User: The target is an ArsR family transcriptional regulator from Streptomyces.

Target sequence: MNREGPVVLVDGEGVPVPEPLGKLIGFARARILILLDTPRSTSDLVALGGQALGSVGNHLKVLRDACLVERQRVGRSVLYRRTDVGEIIVKASER

Starting antibody Fv, numbered sequentially along each chain: VH: QVQLVESGAEVKKPGSSVKVSCKASGGNFSKYDFSWVRQAPGRGLEWMGRFFVPDDDTNYAQNFPGRVTITADKSTSTVYMELRSLTSDDTAVYYCAREYRIDGLDVWGQGTMVTVSS VL: AIRMTQSPSTLSASVGDRVTITCRASQTVLHDLAWYQQKPGKAPKLLIYDADKLASGVPSRFSGSGSGTEFTLTISSLQPDDFATYYCQQLGEDSQYTFGQGTRLEIK

Folding the sequences together gives this model.
Amino acid sequence: MNREGPVVLVDGEGVPVPEPLGKLIGFARARILILLDTPRSTSDLVALGGQALGSVGNHLKVLRDACLVERQRVGRSVLYRRTDVGEIIVKASER
Amino acid sequence: QVQLVESGAEVKKPGSSVKVSCKASGGNFSKYDFSWVRQAPGRGLEWMGRFFVPDDDTNYAQNFPGRVTITADKSTSTVYMELRSLTSDDTAVYYCAREYRIDGLDVWGQGTMVTVSS
Amino acid sequence: AIRMTQSPSTLSASVGDRVTITCRASQTVLHDLAWYQQKPGKAPKLLIYDADKLASGVPSRFSGSGSGTEFTLTISSLQPDDFATYYCQQLGEDSQYTFGQGTRLEIK
């Protein structure tokens, strides 16, 4: 068994968020960072997380400005993903 | 340090094609998108399309259906734009410009004047 | 494609004035908006990207703000070098990279 046990705090939207991460950056923003365990578009994040597109966009801007998230255009889509620093913060919060 | 140098001005007849080149120097060619943007005399800027060098991917403006082809040659760090079936409405300055990860067009070529007249 | 409309089309101002130019999108472009300055006979120059980030080498009197469908470019104290035409451009998810029609800033 190599899986670390997550510290899970459900913020009422059904996406588990580690409590320390949610307290650090806010639960709505933390949910987006958690959902970026794989590259996703804004449409994917809206569908999976249930926040309005404008709110998703605002959170992504903050995360990108903080260098926790990056993006690239792939064909006609813009895909967001965690940076190495973003991965580290998420993993640290799950301990 | 980073420069985009375009090919020289062209005079073309209606119905013909033009191919403009854009040579990049002083940067990592393989990291960027390259866009083509045109500007008719006294008019605004019109985006034509882009080439994403890392994936050899293209995307074209809907205003040029089937008329534009954008290609690149990594060995020479050069991007090309071909516009076919020219009309007098295609008389414009054609710019190449590069972009990093949706951060806007941060380096521009000097522009290539293409004149289409009979 | 997402339409981008700038206002005003022409603006007359004096050195030292605070100038604001607006850009409206027909659909949300989130924060994916850039501003450019263009002088006659020259290629455009990137001023602002990602709605509010100042491009390298651009004076701090330039600033951008907004998100979604409404954006502004502000010049806090107009300098002689700032008389030019300004364009916004959306880089949003329709992949059409549409420019606004431009705003010509003229000396009063």

Every structure and effect on binding here is computed, not measured.

In light-chain CDR3, L:Ser95 hydrogen-bonds to the target's Arg73 and the backbone of its Arg76. Could L:Ser95→Leu cost the binder some of its predicted grip?

Advisor: No, the predicted grip stays about as before. Leucine rests against Arg76 but cannot make serine's hydrogen bonds, so packing may roughly offset lost polar contacts. The starting design remains the parent sequence.

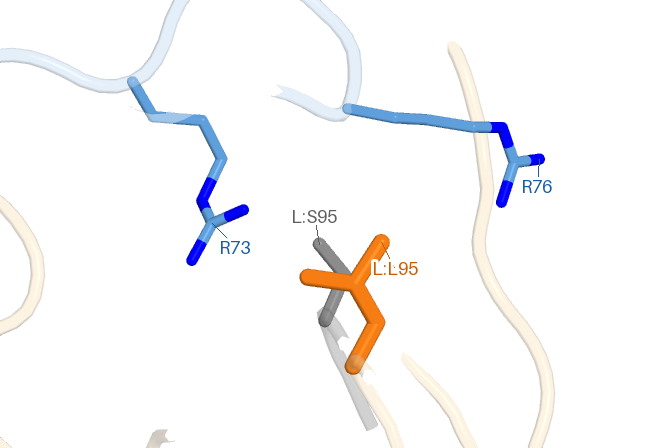
L:Ser95→Leu beside target Arg73 and Arg76, with the old side chain gray, the new one orange and target residues blue. Each close-up shows one of several predicted models, with close polar atoms joined by dashes; a bond that most other predictions lack is treated as absent in the text.

User: H:Asp103, in heavy-chain CDR3, has no lasting contact with the target. What is the predicted effect of H:Asp103→Glu?

Advisor: Negligible. Glutamate keeps the charge and, despite its length, finds no steady partner either. The parent sequence stays.

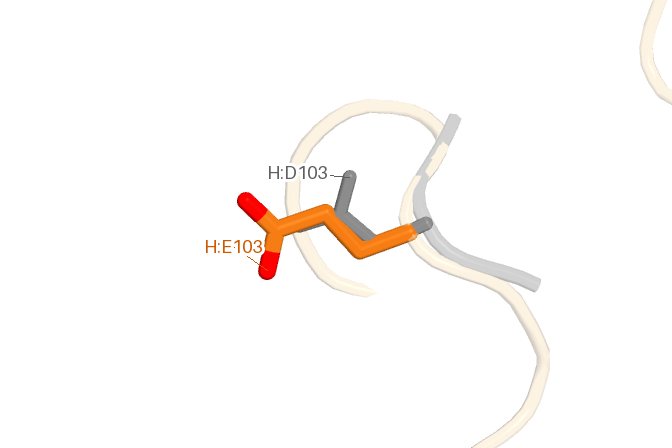
H:Asp103→Glu, with no target residue near enough to draw.

User: L:Asp32 in CDR1 forms a salt bridge with target Arg71, and L:Ser95 has its two hydrogen bonds. After L:Asp32→Glu + L:Ser95→Val, does predicted binding go down?

Advisor: Yes, it goes down, and neither is kept. Glutamate preserves the bridge, while valine packs against Arg73 without hydrogen bonding. Either the longer acid or the branched valine may fit poorly.

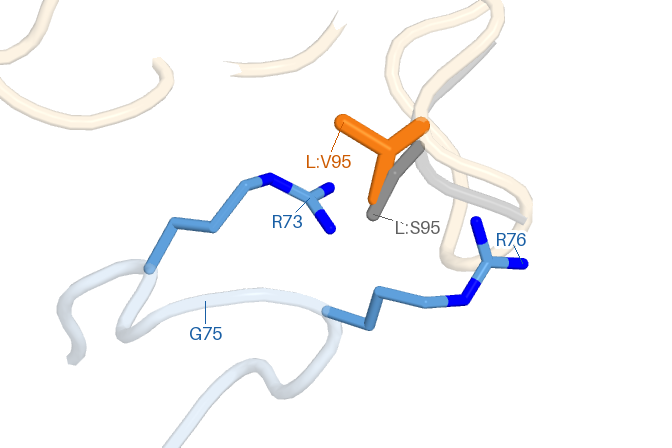
L:Ser95→Val near target Arg73, Gly75 and Arg76.

User: H:Arg101 in CDR3 pairs with target Glu70. Does H:Arg101→Asn reduce the predicted affinity?

Advisor: No, it raises it, and this becomes the parent sequence. Asparagine gives up the salt bridge but hydrogen-bonds to the backbone of Arg71 and Arg73 and lies against Gln72. A short amide probably suits this strand, and removing a positive charge near its arginines may help. Elsewhere, H:Asp33 gains a bridge to Arg73, and L:Ser95 loses its bond to that residue.

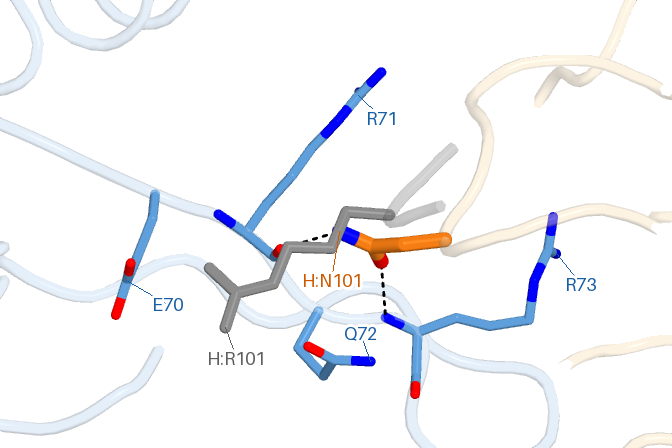
H:Arg101→Asn beside target Glu70, Arg71, Gln72 and Arg73.

User: L:Ser95 now only grazes target Arg76. Is the binder predicted to bind better with L:Ser95→Leu in this background?

Advisor: Yes, better, so it joins the parent sequence. Leucine packs against Arg73 and Arg76, and H:Asp55 gains a bridge to Arg73. The same mutation was neutral earlier; the likely difference is that serine now has little hydrogen bonding to sacrifice.

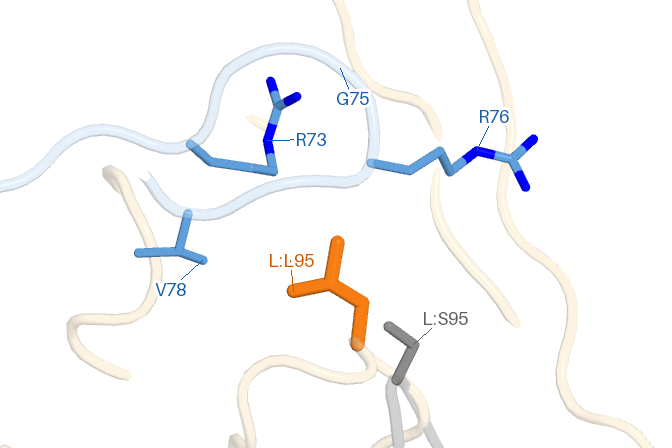
L:Ser95→Leu near target Arg73, Gly75, Arg76 and Val78.

User: H:Phe52 in CDR2 lies against target Arg73, and H:Asp103 now bridges to Arg71. Could H:Phe52→Leu + H:Asp103→Glu loosen the modelled grip?

Advisor: No, the modelled grip tightens, and both enter the parent sequence. Leucine still touches Arg73, and H:Ile102 regains its contact there, while glutamate has no steady partner. The smaller leucine may let the loops settle around Arg73, but neither mutation is tested alone in this background, so the credit cannot be assigned.

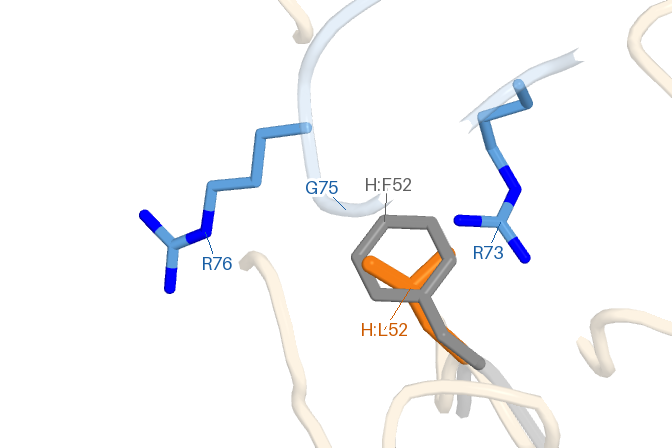
H:Phe52→Leu near target Arg73, Gly75 and Arg76.

User: In CDR2, H:Pro54 brushes target Arg73 and H:Asn59 brushes Arg76. What is the prediction for H:Pro54→Asp + H:Asn59→Val?

Advisor: Decline. Valine packs against Arg76, but aspartate finds no stable contact, and L:Asp50 loses a backbone hydrogen bond to Lys61. Proline may have been holding the loop's shape, though the contacts do not settle the cause. Both are dropped.

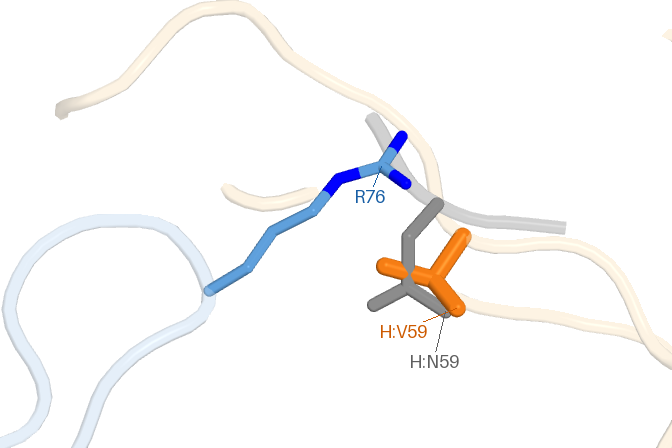
H:Asn59→Val beside target Arg76.

User: H:Arg50 in CDR2 sits near the like charge of target Arg73. H:Asn101 bonds to Gln72 and the backbone of Arg71 and Arg73. With H:Arg50→Trp + H:Asn101→Thr, does predicted binding fall?

Advisor: Yes, it falls a long way, so the parent sequence stands. Tryptophan scarcely reaches Arg76, threonine keeps only the backbone bond to Arg73, and H:Asp33 and H:Asp55 both lose their bridges to Arg73. Any relief from repulsion seems outweighed by this damage, which either mutation could cause.

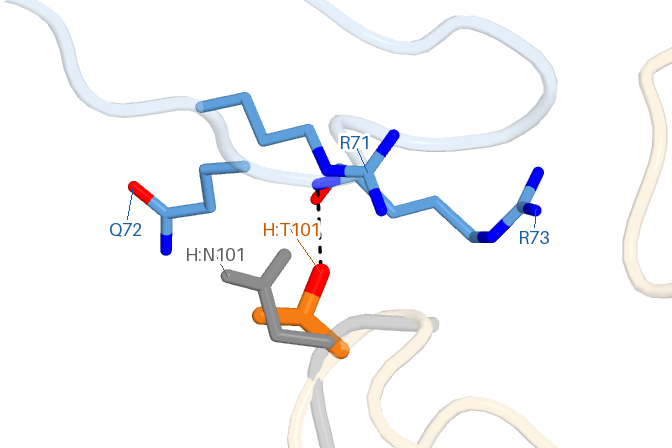
H:Asn101→Thr beside target Arg71, Gln72 and Arg73.

User: H:Leu52 rests on target Arg73, and H:Asp57 in the same loop pairs with Arg76. Does H:Leu52→Gln + H:Asp57→Trp reduce the computed affinity?

Advisor: No, it leaves it about as is, and the parent sequence is retained. Glutamine keeps the Arg73 contact and bonds to the Gly75 backbone, while tryptophan covers Gly75 and Arg76. These gains plausibly balance the lost salt bridges of H:Asp57 and H:Asp55.

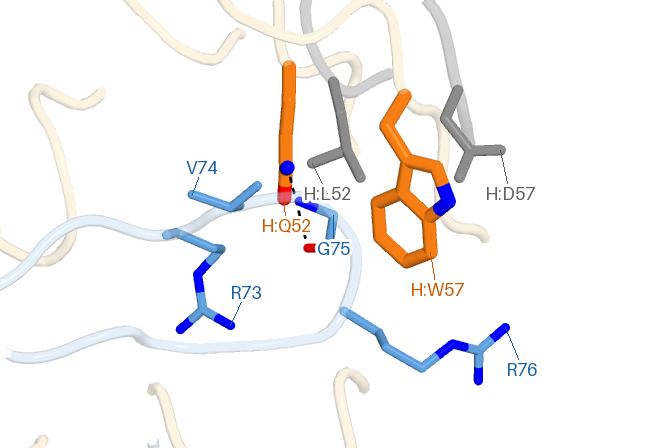
H:Leu52→Gln + H:Asp57→Trp near target Arg73, Val74, Gly75 and Arg76.

User: H:Asp33 in CDR1 packs against target Arg73 and bridges to it, while L:Glu93 in CDR3 only skims Thr42. Is binding expected to be better with H:Asp33→Trp + L:Glu93→Asp?

Advisor: No, worse, and neither is adopted. Tryptophan still touches Arg73 but cannot pair with its charge, and the shortened L:Asp93 hardly reaches that residue. H:Asp55 also loses its bridge. Weaker charge pairing around Arg73 is a likely cause, though the two mutations are not separated.

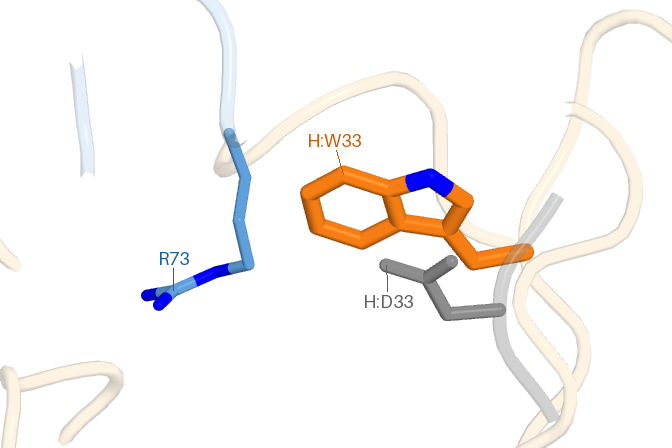
H:Asp33→Trp beside target Arg73.

User: H:Asp55 in CDR2 bridges to target Arg73, rests on Gly75 and bonds to its backbone. Could H:Asp55→Leu cost some predicted grip?

Advisor: Yes, the predicted grip loosens, so aspartate stays. Leucine contacts Val74 instead, and the bridges from H:Asp33 to Arg73 and H:Asp57 to Arg76 disappear too. A hydrophobic contact apparently cannot replace an acid that supports this polar network.

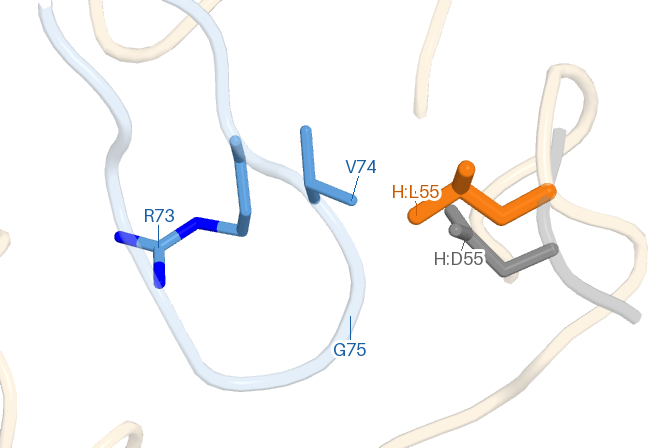
H:Asp55→Leu near target Arg73, Val74 and Gly75.

User: Take H:Asp55 again, with those same contacts, and L:Thr28 in CDR1, which lightly touches target Leu53. What verdict describes the computed effect of H:Asp55→Trp + L:Thr28→Ser?

Advisor: Decline. Tryptophan lies against Val74 and Gly75 without aspartate's polar bonds, and serine has no steady contact. The result fits the leucine variant in suggesting that the acid matters, although serine may contribute. The parent sequence is unchanged.

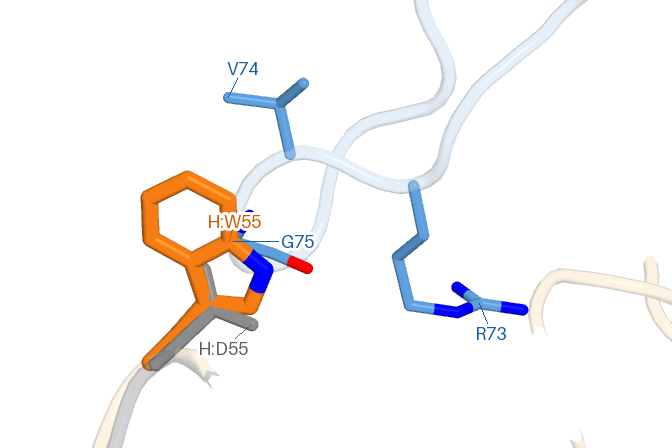
H:Asp55→Trp near target Arg73, Val74 and Gly75.

User: H:Thr58 in CDR2 bonds through its backbone to target Arg76. L:Asp52, in the light chain's CDR2, pairs with Lys61 but sits near Asp65. After H:Thr58→Ala + L:Asp52→Asn, does predicted binding drop?

Advisor: Yes, it drops sharply, and both are discarded. Alanine keeps the backbone bond, while asparagine trades the Lys61 salt bridge for a hydrogen bond. The lost charge is the most visible suspect, but threonine may also support its loop, and the contacts alone hardly explain so large a fall.

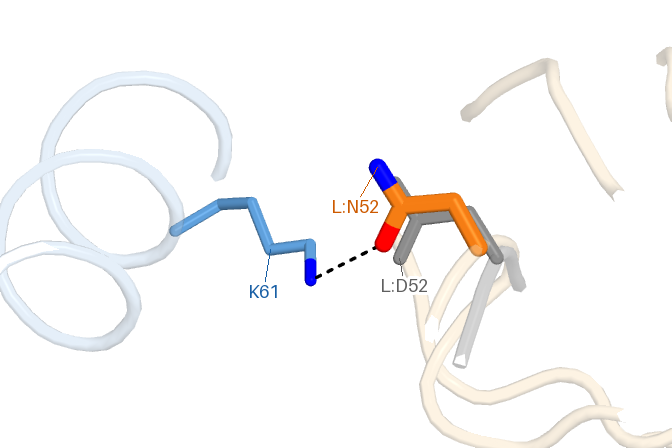
L:Asp52→Asn beside target Lys61.

User: L:Asp50 in CDR2 bridges to target Lys61, Arg64 and Arg71, bonds to Lys61 through its backbone, and lies near Asp65. Does L:Asp50→Lys reduce the predicted affinity?

Advisor: Yes, it reduces it greatly, so the parent sequence stays. Lysine pairs with Asp65 but forfeits all those bridges, and the binder shifts on the target. A positive charge is probably repelled by the basic cluster that aspartate complements.

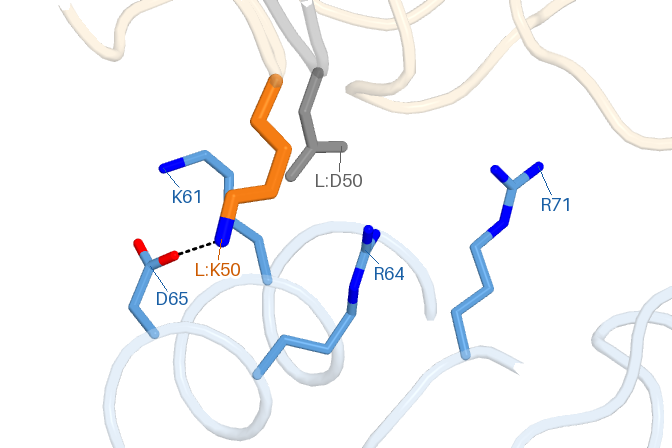
L:Asp50→Lys among target Lys61, Arg64, Asp65 and Arg71.

User: H:Asp33 has its packing and salt bridge with target Arg73. Is the binder predicted to bind better with H:Asp33→Asn?

Advisor: No, worse, and aspartate is kept. Asparagine makes no lasting contact, and H:Asp55 loses its bridge to Arg73 as well. Since asparagine is nearly the same size, this points to charge as the key property, in agreement with the tryptophan design.

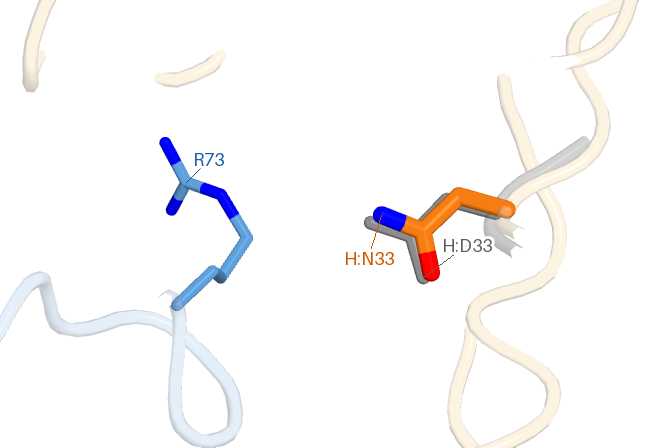
H:Asp33→Asn near target Arg73.

User: H:Thr58 has its backbone bond to target Arg76, and H:Ile102 in CDR3 nestles against Arg73 and Val78. Could H:Thr58→Val + H:Ile102→Phe weaken the modelled grip?

Advisor: Yes, the modelled grip loosens greatly, and neither is carried forward. Phenylalanine touches Arg71, Arg73 and Val78, but valine only grazes Arg76. H:Asp57 loses its bridge and H:Asn101 its packing on Gln72. The ring may crowd the strand, or losing threonine may unsettle CDR2; both designs that replace it fare badly.

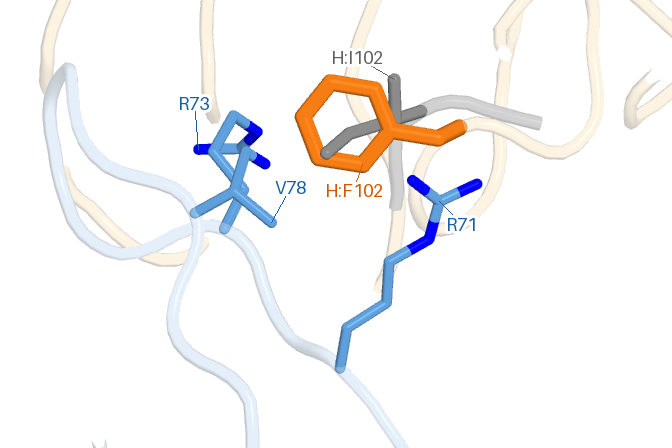
H:Ile102→Phe against target Arg71, Arg73 and Val78.

User: H:Ile102 rests on target Arg73 and Val78, and L:Asp52 pairs with Lys61. In brief, what is predicted for H:Ile102→Pro + L:Asp52→Lys?

Advisor: A steep decline, so the parent sequence holds. The binder has no reliable predicted placement, so new contacts cannot be described. Proline could distort CDR3 and lysine could repel Lys61, but both explanations are conjecture.

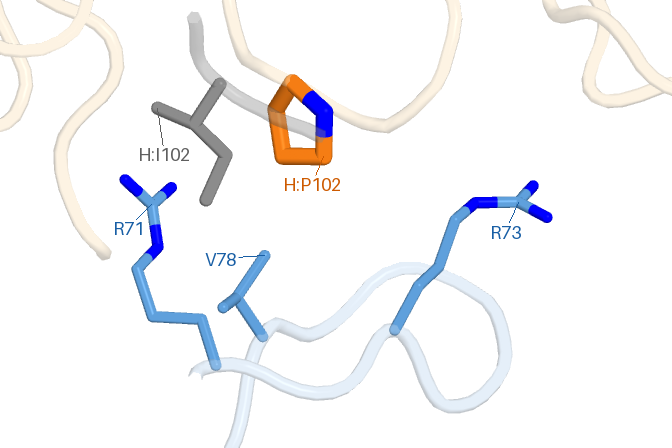
H:Ile102→Pro with target Arg71, Arg73 and Val78.

User: Which design is best overall, and what does this target want from a binder?

Advisor: The best carries H:Phe52→Leu + H:Arg101→Asn + H:Asp103→Glu + L:Ser95→Leu. It is predicted to bind far better than the start, with a confidently modelled interface.

Final sequence: VH: QVQLVESGAEVKKPGSSVKVSCKASGGNFSKYDFSWVRQAPGRGLEWMGRFLVPDDDTNYAQNFPGRVTITADKSTSTVYMELRSLTSDDTAVYYCAREYNIEGLDVWGQGTMVTVSS VL: AIRMTQSPSTLSASVGDRVTITCRASQTVLHDLAWYQQKPGKAPKLLIYDADKLASGVPSRFSGSGSGTEFTLTISSLQPDDFATYYCQQLGEDLQYTFGQGTRLEIK

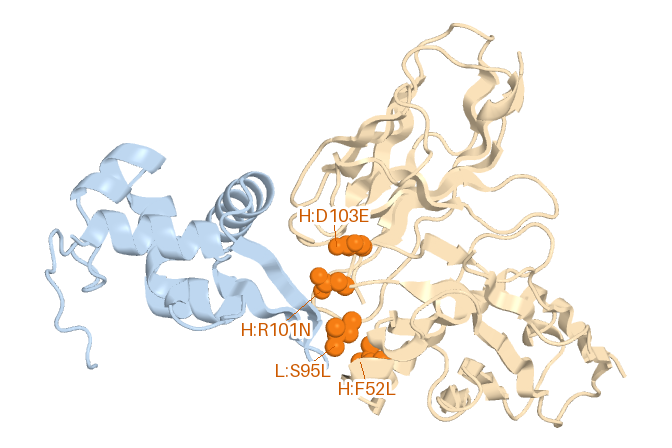
The final complex, with the target pale blue, the binder pale orange and side chains that differ from the start as orange spheres.

The predictions favor acids facing the target's basic surface. L:Asp50 anchors Lys61, Arg64 and Arg71, flanked by L:Asp52 on Lys61 and L:Asp32 on Arg71. H:Asp33 and H:Asp55 hold Arg73. Single mutations support L:Asp50, H:Asp33 and H:Asp55 most directly, whereas H:Asp57 can be traded away in at least one combination.

Along the strand from Arg71 to Arg73, they favor a short amide, H:Asn101, that bonds to the backbone. Medium-sized aliphatic side chains supply the packing: H:Leu52 on Arg73, H:Ile102 on Arg73 and Val78, and L:Leu95 on Arg76, the last helping only once H:Asn101 is present.

They disfavor neutralizing or reversing the anchoring acids, or exchanging them for hydrophobic bulk. Replacing H:Thr58, H:Ile102 or L:Asp52 also looks risky, though that evidence comes only from paired mutations.